Designing an antibody Fv against a bacterial cyclic-phosphate processing Receiver domain-containing protein

Target sequence: MKVYLDDERPTPKGWHRVYWPEEAIALLQQGTVTEISLDHDLGDDAHGTGYDVVLWIEEAVATQDFQPPVIRVHSANSSARQKMESGISNIKRLSTLG

Starting Fv, with heavy chain (HC) and light chain (LC) each numbered sequentially: VH: QVQLQESGAEVMKPGASVKISCKATGYTFTIYYMEWVKQRPGHGLEWIGEILPALGRAYYNEKFKGKATFTADTSSNTAYMQLSSLTSEDSAVYYCAREDNGFDYWGQGTTLTVSS VL: DIELTQSPATLSVTPGDSVSLSCRASQSIEDYLHWYQQKSHESPRLLIKYADELMSGIPSRFSGSGSGTDFTLSINSVETEDFGMYFCQQSYKMPPTFGGGTKLEIK

In silico complex, binder last:
Amino acid sequence: MKVYLDDERPTPKGWHRVYWPEEAIALLQQGTVTEISLDHDLGDDAHGTGYDVVLWIEEAVATQDFQPPVIRVHSANSSARQKMESGISNIKRLSTLG
Amino acid sequence: QVQLQESGAEVMKPGASVKISCKATGYTFTIYYMEWVKQRPGHGLEWIGEILPALGRAYYNEKFKGKATFTADTSSNTAYMQLSSLTSEDSAVYYCAREDNGFDYWGQGTTLTVSS
Amino acid sequence: DIELTQSPATLSVTPGDSVSLSCRASQSIEDYLHWYQQKSHESPRLLIKYADELMSGIPSRFSGSGSGTDFTLSINSVETEDFGMYFCQQSYKMPPTFGGGTKLEIK
Repeated sequence: MKVYLDDERPTPKGWHRVYWPEEAIALLQQGTVTEISLDHDLGDDAHGTGYDVVLWIEEAVATQDFQPPVIRVHSANSSARQKMESGISNIKRLSTLG
Repeated sequence: QVQLQESGAEVMKPGASVKISCKATGYTFTIYYMEWVKQRPGHGLEWIGEILPALGRAYYNEKFKGKATFTADTSSNTAYMQLSSLTSEDSAVYYCAREDNGFDYWGQGTTLTVSS
Repeated sequence: DIELTQSPATLSVTPGDSVSLSCRASQSIEDYLHWYQQKSHESPRLLIKYADELMSGIPSRFSGSGSGTDFTLSINSVETEDFGMYFCQQSYKMPPTFGGGTKLEIK
């Protein structure tokens, strides 16, 4: 399953949309997600951002031997993108240390 | 093969509540949104809302907030829609449908008649 | 909400005729337009997704076209099993909305 986390953009063909980090995380926990694409800004930062998903994956790889999907970022927020890409790089490093 | 089986027809009085079920088989129930759609003669098809069964997270068309409530039971692979404070305007056929890049599988429909 | 306007409301034809059904959106929906068939006393069935992608098991006499605001469902050589209601639906912006339908009936 390819998962698309975004609150506004139309869902790419063949992808499954979710709106909030906890929804994306619930699907990741099912073990069926092969690829995930993350926006950062979801309309209410107090509810969460796409960065919360990156942090969850990092923790899951580090502590639970979680096999991460292919992780992409589609956010237009450049500082958020840099932060998320740094986290994705960290996830890759952690998954190879296994 | 994917199948959505809805509960049977209902005849209700104004002011009552009704709960319609949709049992899913043939796919992983928890990870696809289940859609609910209303059909009345002269009003076409109206989207009521959807639920993600893995979390029980529901999203409603603004027109149906306060009218419809969605739940899901992941142990029985069954989604539910409750309609409250029924009026004659609630008389319709109600469908559940799976969302997977379109509404690709539909229940057989549940006819609700609200009459005094 | 994005409104979808289907025309004509009713289309009366003889089997073997070729027909086109129109769906017009109140704003651009790119190609996020889906077509459903509903025969008498049945639930809707998804025919075409994303304007032109024919679903598995749907006869090749059905085709779709369009993008932006103007969309067409075409049936080449209508068969008796094709009579019924046809609805368009957009998935571009929440909430999803449906057109009012076109009834395809025997002349």

All structures and binding effects described here were predicted by computation, not measured in a laboratory.

Trial 1. HC L52F changed a CDR-H2 leucine that lay against the target's helical Glu23 and Leu27. The variant scored above the starting design and became the running best. Phe52 kept both contacts, its broad ring probably covering the helix more fully. Nearby, HC Tyr33 and Glu50 reached target Tyr19, and HC Arg57 reached Trp20.

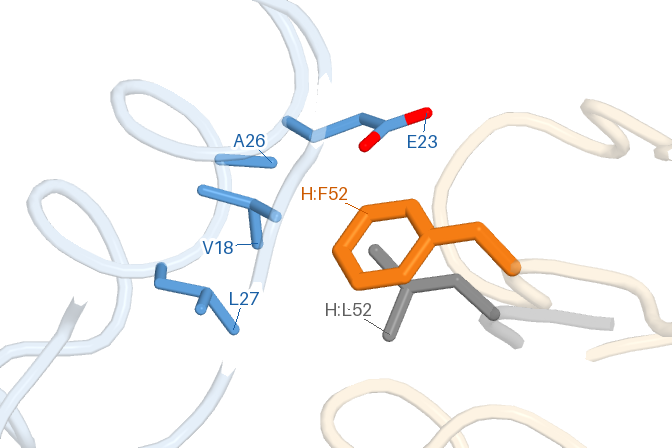
HC L52F is shown with the old side chain in gray, the new one in orange, and target Val18, Glu23, Ala26 and Leu27 in blue. The close-ups each come from a single predicted structure, whose polar contacts are dashed; the text follows the consensus of the predictions, so the two can differ.

Trial 2. HC I31E replaced a CDR-H1 isoleucine touching target Met1 and Leu27. It scored level with the running best and was not kept. Glutamate preserved those contacts and a backbone hydrogen bond to target His16, and added a bond to Thr32. That gain may have been offset by the cost of partly burying a charge.

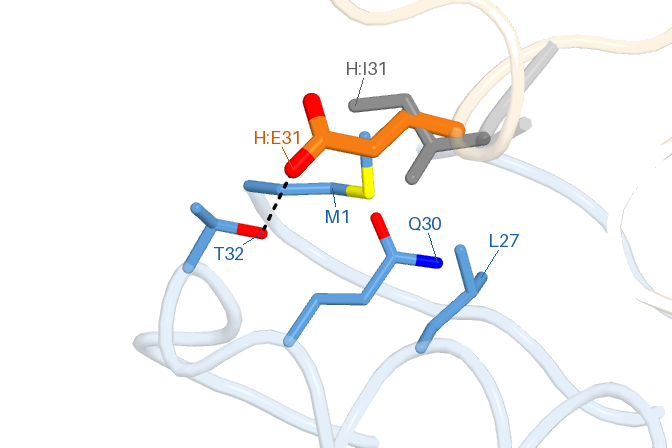
HC I31E is shown with target Met1, Leu27, Gln30 and Thr32.

Trial 3. HC Y33M changed a CDR-H1 tyrosine that rested on target Tyr19 and hydrogen-bonded to Glu23. The change was computed to be favorable and was carried forward. Met33 kept only the Tyr19 contact, and HC Arg57 left Trp20. The contacts do not explain the gain, though a flexible side chain may have fitted more easily.

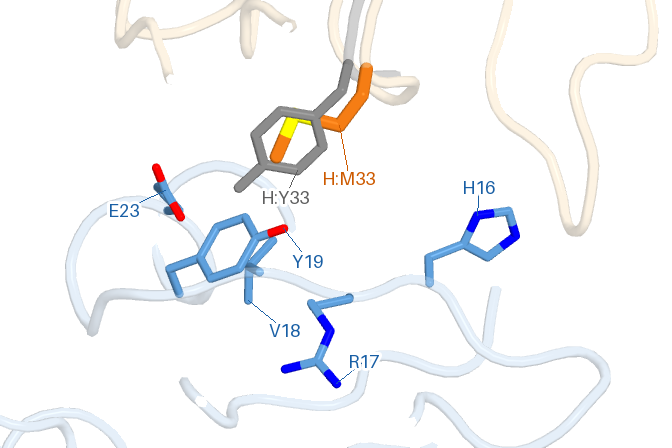
HC Y33M is shown with target His16, Arg17, Val18, Tyr19 and Glu23.

Trial 4. HC F52R and HC N101L were made together. Phe52 had covered target Glu23, Ala26 and Leu27, while Asn101 in CDR-H3 had hydrogen-bonded to the backbone of Gly14 and Trp15. The pair scored far below the running best and was discarded. No reliable bound arrangement emerged. Charge on a largely nonpolar patch or lost backbone bonds could each have been responsible.

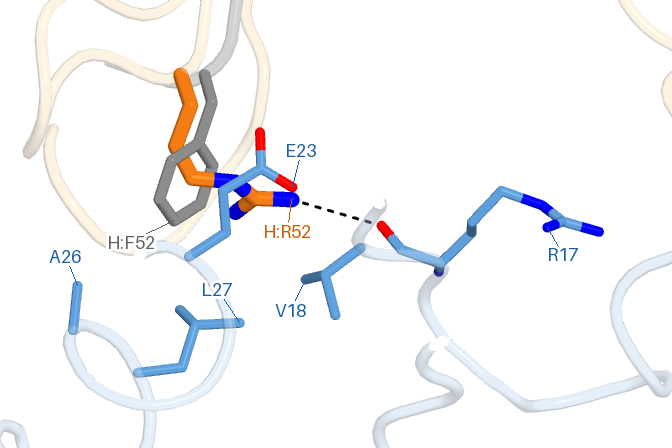
HC F52R is shown with target Arg17, Val18, Glu23, Ala26 and Leu27.

Trial 5. HC F52P put proline in place of the ring on target Glu23, Ala26 and Leu27. This was predicted to diminish binding sharply, so Phe52 stayed. Of the three, proline touched only Glu23. It was probably too short to span the patch and may also have constrained the loop.

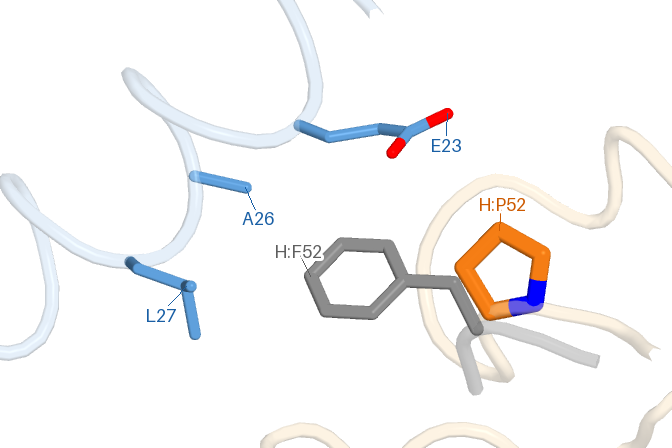
HC F52P is shown with target Glu23, Ala26 and Leu27.

Trial 6. LC Y32D changed a CDR-L1 tyrosine that lay along target Pro10 and Thr11 and hydrogen-bonded to the Thr11 backbone. It was computed to be highly unfavorable and was dropped. Aspartate only grazed that loop, apparently lacking tyrosine's reach and flat surface. HC contacts with target His16 and Tyr19 also lapsed, although LC Glu53 gained a salt bridge to Lys13.

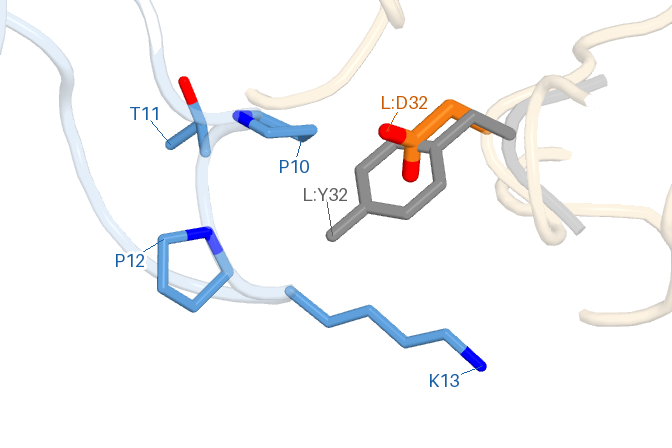
LC Y32D is shown with target Pro10, Thr11, Pro12 and Lys13.

Trial 7. HC N101F, made alone, replaced the asparagine bonded to the backbone of target Gly14 and Trp15. The running best scored far above this variant and was retained. Phenylalanine touched Gly14, Trp15 and His16 but formed neither bond, and HC Glu50 lost its bond to Tyr19. Exposed backbone needs polar partners, which added packing probably could not replace.

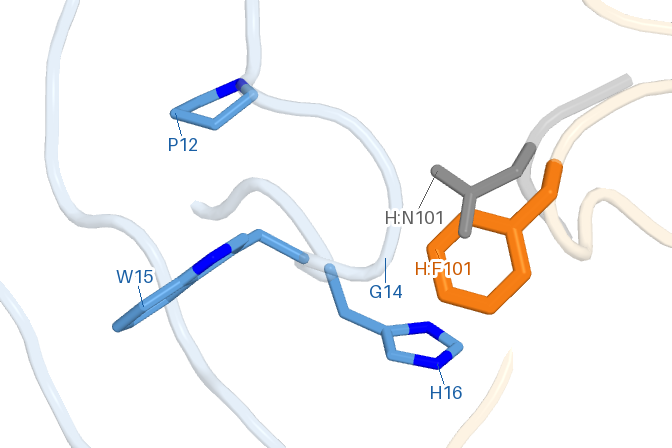
HC N101F is shown with target Pro12, Gly14, Trp15 and His16.

Trial 8. HC F52V returned to the phenylalanine on target Glu23, Ala26 and Leu27. The change was predicted to be very harmful and was rejected. Like proline, valine reached only Glu23, and HC Tyr32 also lost its contact with target His16. Being nonpolar was apparently insufficient without the length to reach Leu27.

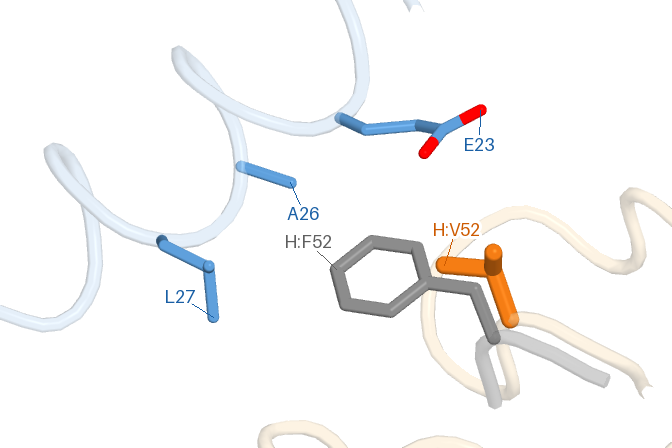
HC F52V is shown with target Glu23, Ala26 and Leu27.

Trial 9. HC Y32L changed the CDR-H1 tyrosine resting on target His16. Predicted to boost binding, it joined the running best. Leu32 touched the same histidine, so the contacts offer no clear explanation. A smaller nonpolar side chain may simply have settled better there.

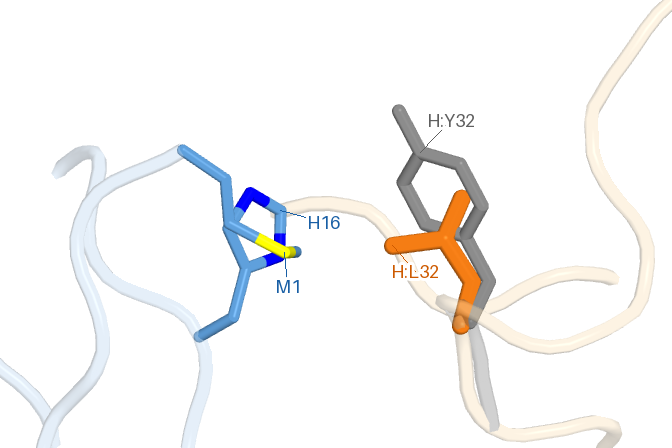
HC Y32L is shown with target Met1 and His16.

Trial 10. LC D31F replaced a CDR-L1 aspartate that formed a salt bridge with target Lys13. It was predicted to be harmless but no improvement, and Asp31 remained. The ring lay against the lysine while LC Glu53 took over the salt bridge, which plausibly made up for the loss.

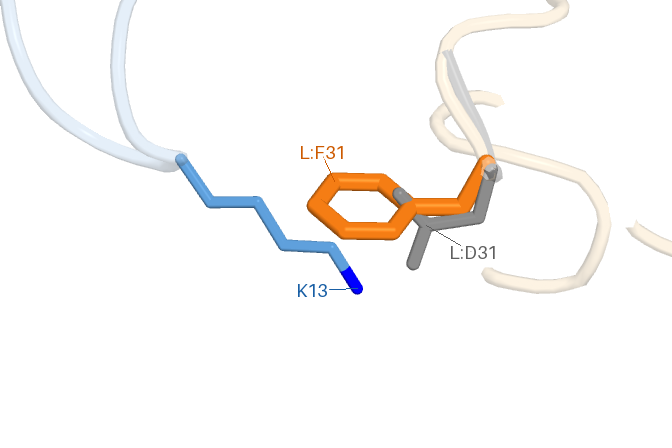
LC D31F is shown with target Lys13.

Trial 11. HC I31L swapped the isoleucine on target Met1 and Leu27 for its isomer. The outcome was computed to be essentially neutral, and the change was left out. Leucine kept Met1 and traded Leu27 for Gln30 and Thr32. As with glutamate, the site seemed to accept different contacts of similar worth.

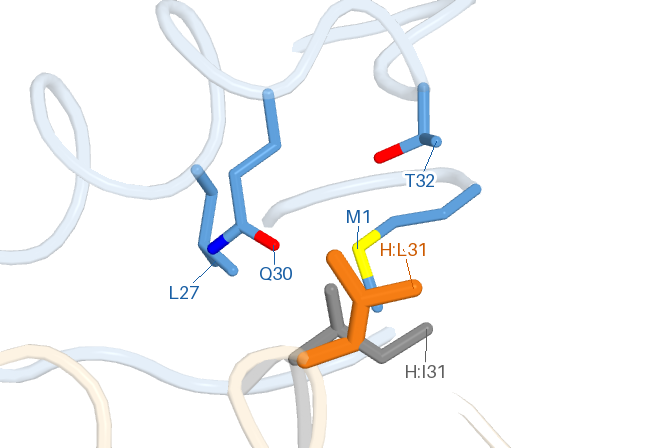
HC I31L is shown with target Met1, Leu27, Gln30 and Thr32.

Trial 12. HC I31G and HC N101Q altered the isoleucine on target Met1 and Leu27 and the asparagine bonded to the Gly14 and Trp15 backbone. Together they scored below the running best, and neither was kept. Glycine made only faint contact, whereas glutamine preserved both bonds. Lost packing at HC 31 was a plausible cause, but the longer amide may also have fitted less well.

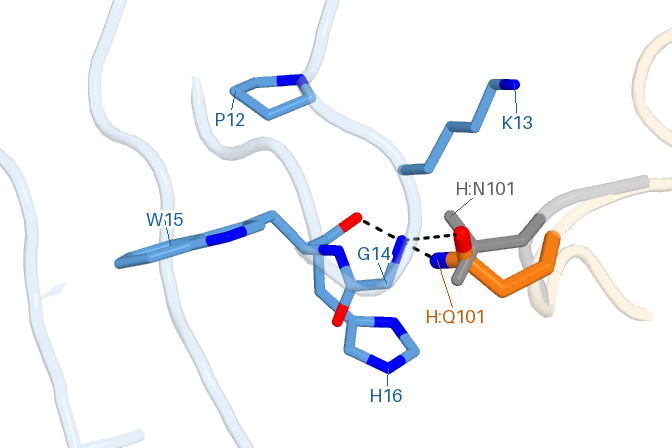
HC N101Q is shown with target Pro12, Lys13, Gly14, Trp15 and His16.

Trial 13. HC R57K changed a CDR-H2 arginine that formed salt bridges with target Glu22 and Glu23. Predicted binding hardly moved, so Arg57 stayed. Lysine bridged to Glu22 and lay against Glu23, suggesting that either positive side chain suited this acidic stretch.

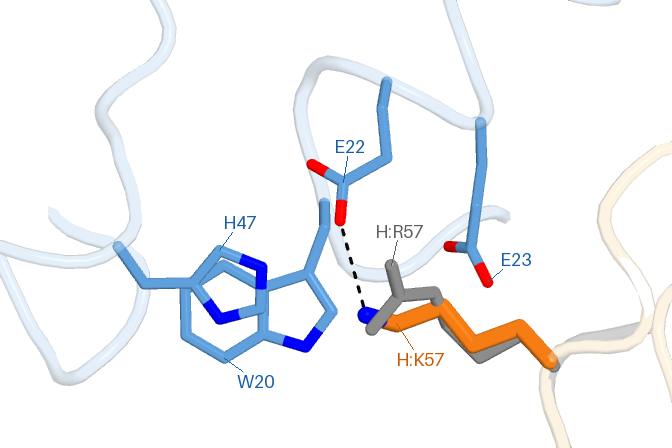
HC R57K is shown with target Trp20, Glu22, Glu23 and His47.

Trial 14. HC Y59W was paired with LC D31K. Tyr59 in CDR-H2 had touched target Tyr19 and Trp20 and hydrogen-bonded to Glu23, while Asp31 had bridged to Lys13. The combination was computed to be strongly unfavorable and was set aside. Trp59 lost the Trp20 contact and the bond, and HC Arg57 packed less against Glu23. Lys31 found no stable partner, though LC Glu53 bridged to Lys13. Crowding by tryptophan or repulsion between the lysines may have contributed.

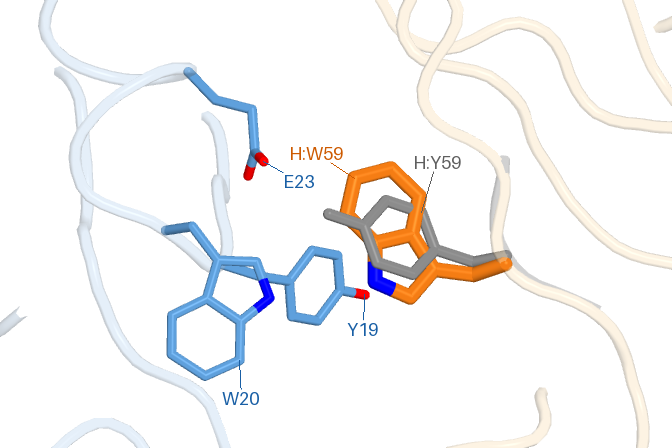
HC Y59W is shown with target Tyr19, Trp20 and Glu23.

Trial 15. HC T28Y and HC E50M changed a CDR-H1 threonine that brushed target Gln30 and a CDR-H2 glutamate hydrogen-bonded to Tyr19. The pair was predicted to diminish binding greatly and was not adopted. Tyr28 made no lasting contact, Met50 rested on Tyr19 without the bond, and HC Tyr59 lost its packing against Glu23. Disturbance around Tyr19 was a possible cause, but neither change was tested alone.

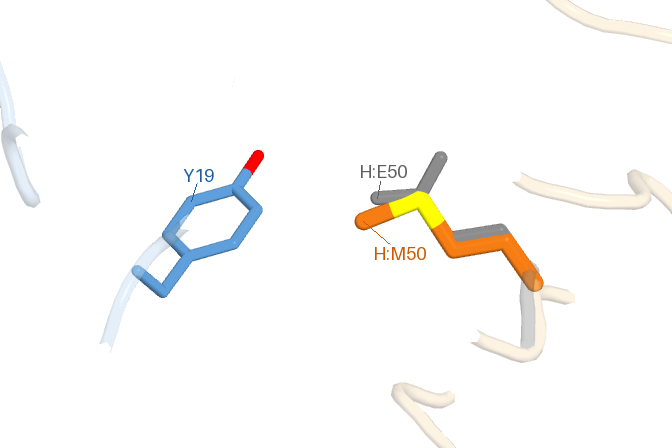
HC E50M is shown with target Tyr19.

Trial 16. LC Y50I replaced the CDR-L2 tyrosine lying against target Lys13. It scored far below the running best, which kept Tyr50. Isoleucine still touched Lys13 and LC Glu53 bridged to it, but HC Asn101 lost its packing on Gly14. An aromatic face probably suited the lysine's long chain and positive charge better.

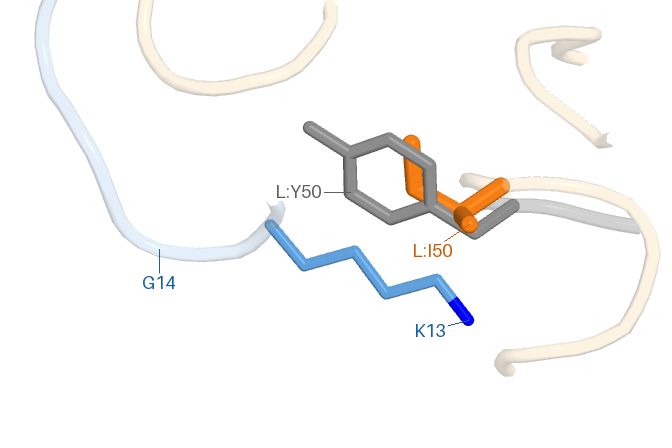
LC Y50I is shown with target Lys13 and Gly14.

Trial 17. HC L55V and HC Y59L changed two CDR-H2 residues. Leu55 had touched target Glu22, Glu23 and Ala26, and Tyr59 had touched Tyr19 and Trp20 and bonded to Glu23. The pair was predicted to be helpful, and both were kept. Val55 touched only Glu23 and Leu59 only Tyr19. HC Arg57 moved onto Tyr19 as HC Met33 and Glu50 left it, and HC Phe52 lost Ala26. Smaller side chains may have let the loop seat better, but the contacts do not explain the gain, and neither change could be credited alone.

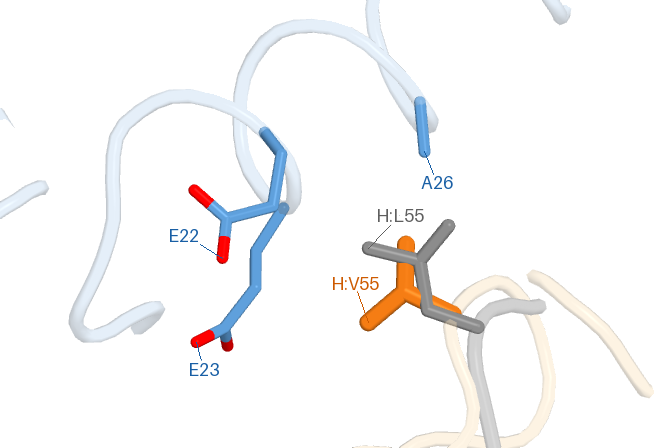
HC L55V is shown with target Glu22, Glu23 and Ala26.

This last variant was the overall best and scored far above the start, with a confidently predicted interface. It carried HC Y32L, Y33M, L52F, L55V and Y59L, and its LC was unchanged.

Final design: VH: QVQLQESGAEVMKPGASVKISCKATGYTFTILMMEWVKQRPGHGLEWIGEIFPAVGRALYNEKFKGKATFTADTSSNTAYMQLSSLTSEDSAVYYCAREDNGFDYWGQGTTLTVSS VL: DIELTQSPATLSVTPGDSVSLSCRASQSIEDYLHWYQQKSHESPRLLIKYADELMSGIPSRFSGSGSGTDFTLSINSVETEDFGMYFCQQSYKMPPTFGGGTKLEIK

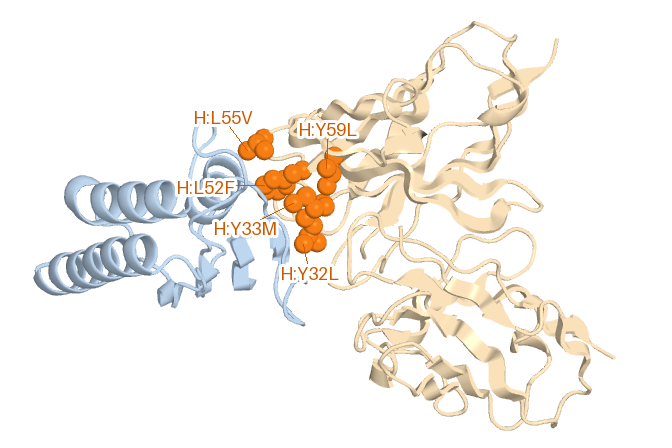
The final complex is shown with the target in pale blue, the binder in pale orange, and side chains that differ from the start as orange spheres.

On the target helix, the predictions favor a large nonpolar side chain at HC 52 that spans Glu23 and Leu27, best of all phenylalanine among those tried, and arginine or lysine at HC 57 beside the glutamates. Along the target loop from Pro10 to Trp15, they favor tyrosines at LC 32 and LC 50, and asparagine at HC 101 to bond with the exposed backbone.

Around these anchors, they favor moderate nonpolar side chains over tyrosine at HC 32 and HC 33, and valine with leucine, as a pair, at HC 55 and HC 59. HC 31 and LC 31 tolerated some substitutions without gain. The predictions argue against short residues at HC 52, replacing either of those LC tyrosines with a smaller residue, and trading the backbone bonds of HC 101 for nonpolar bulk.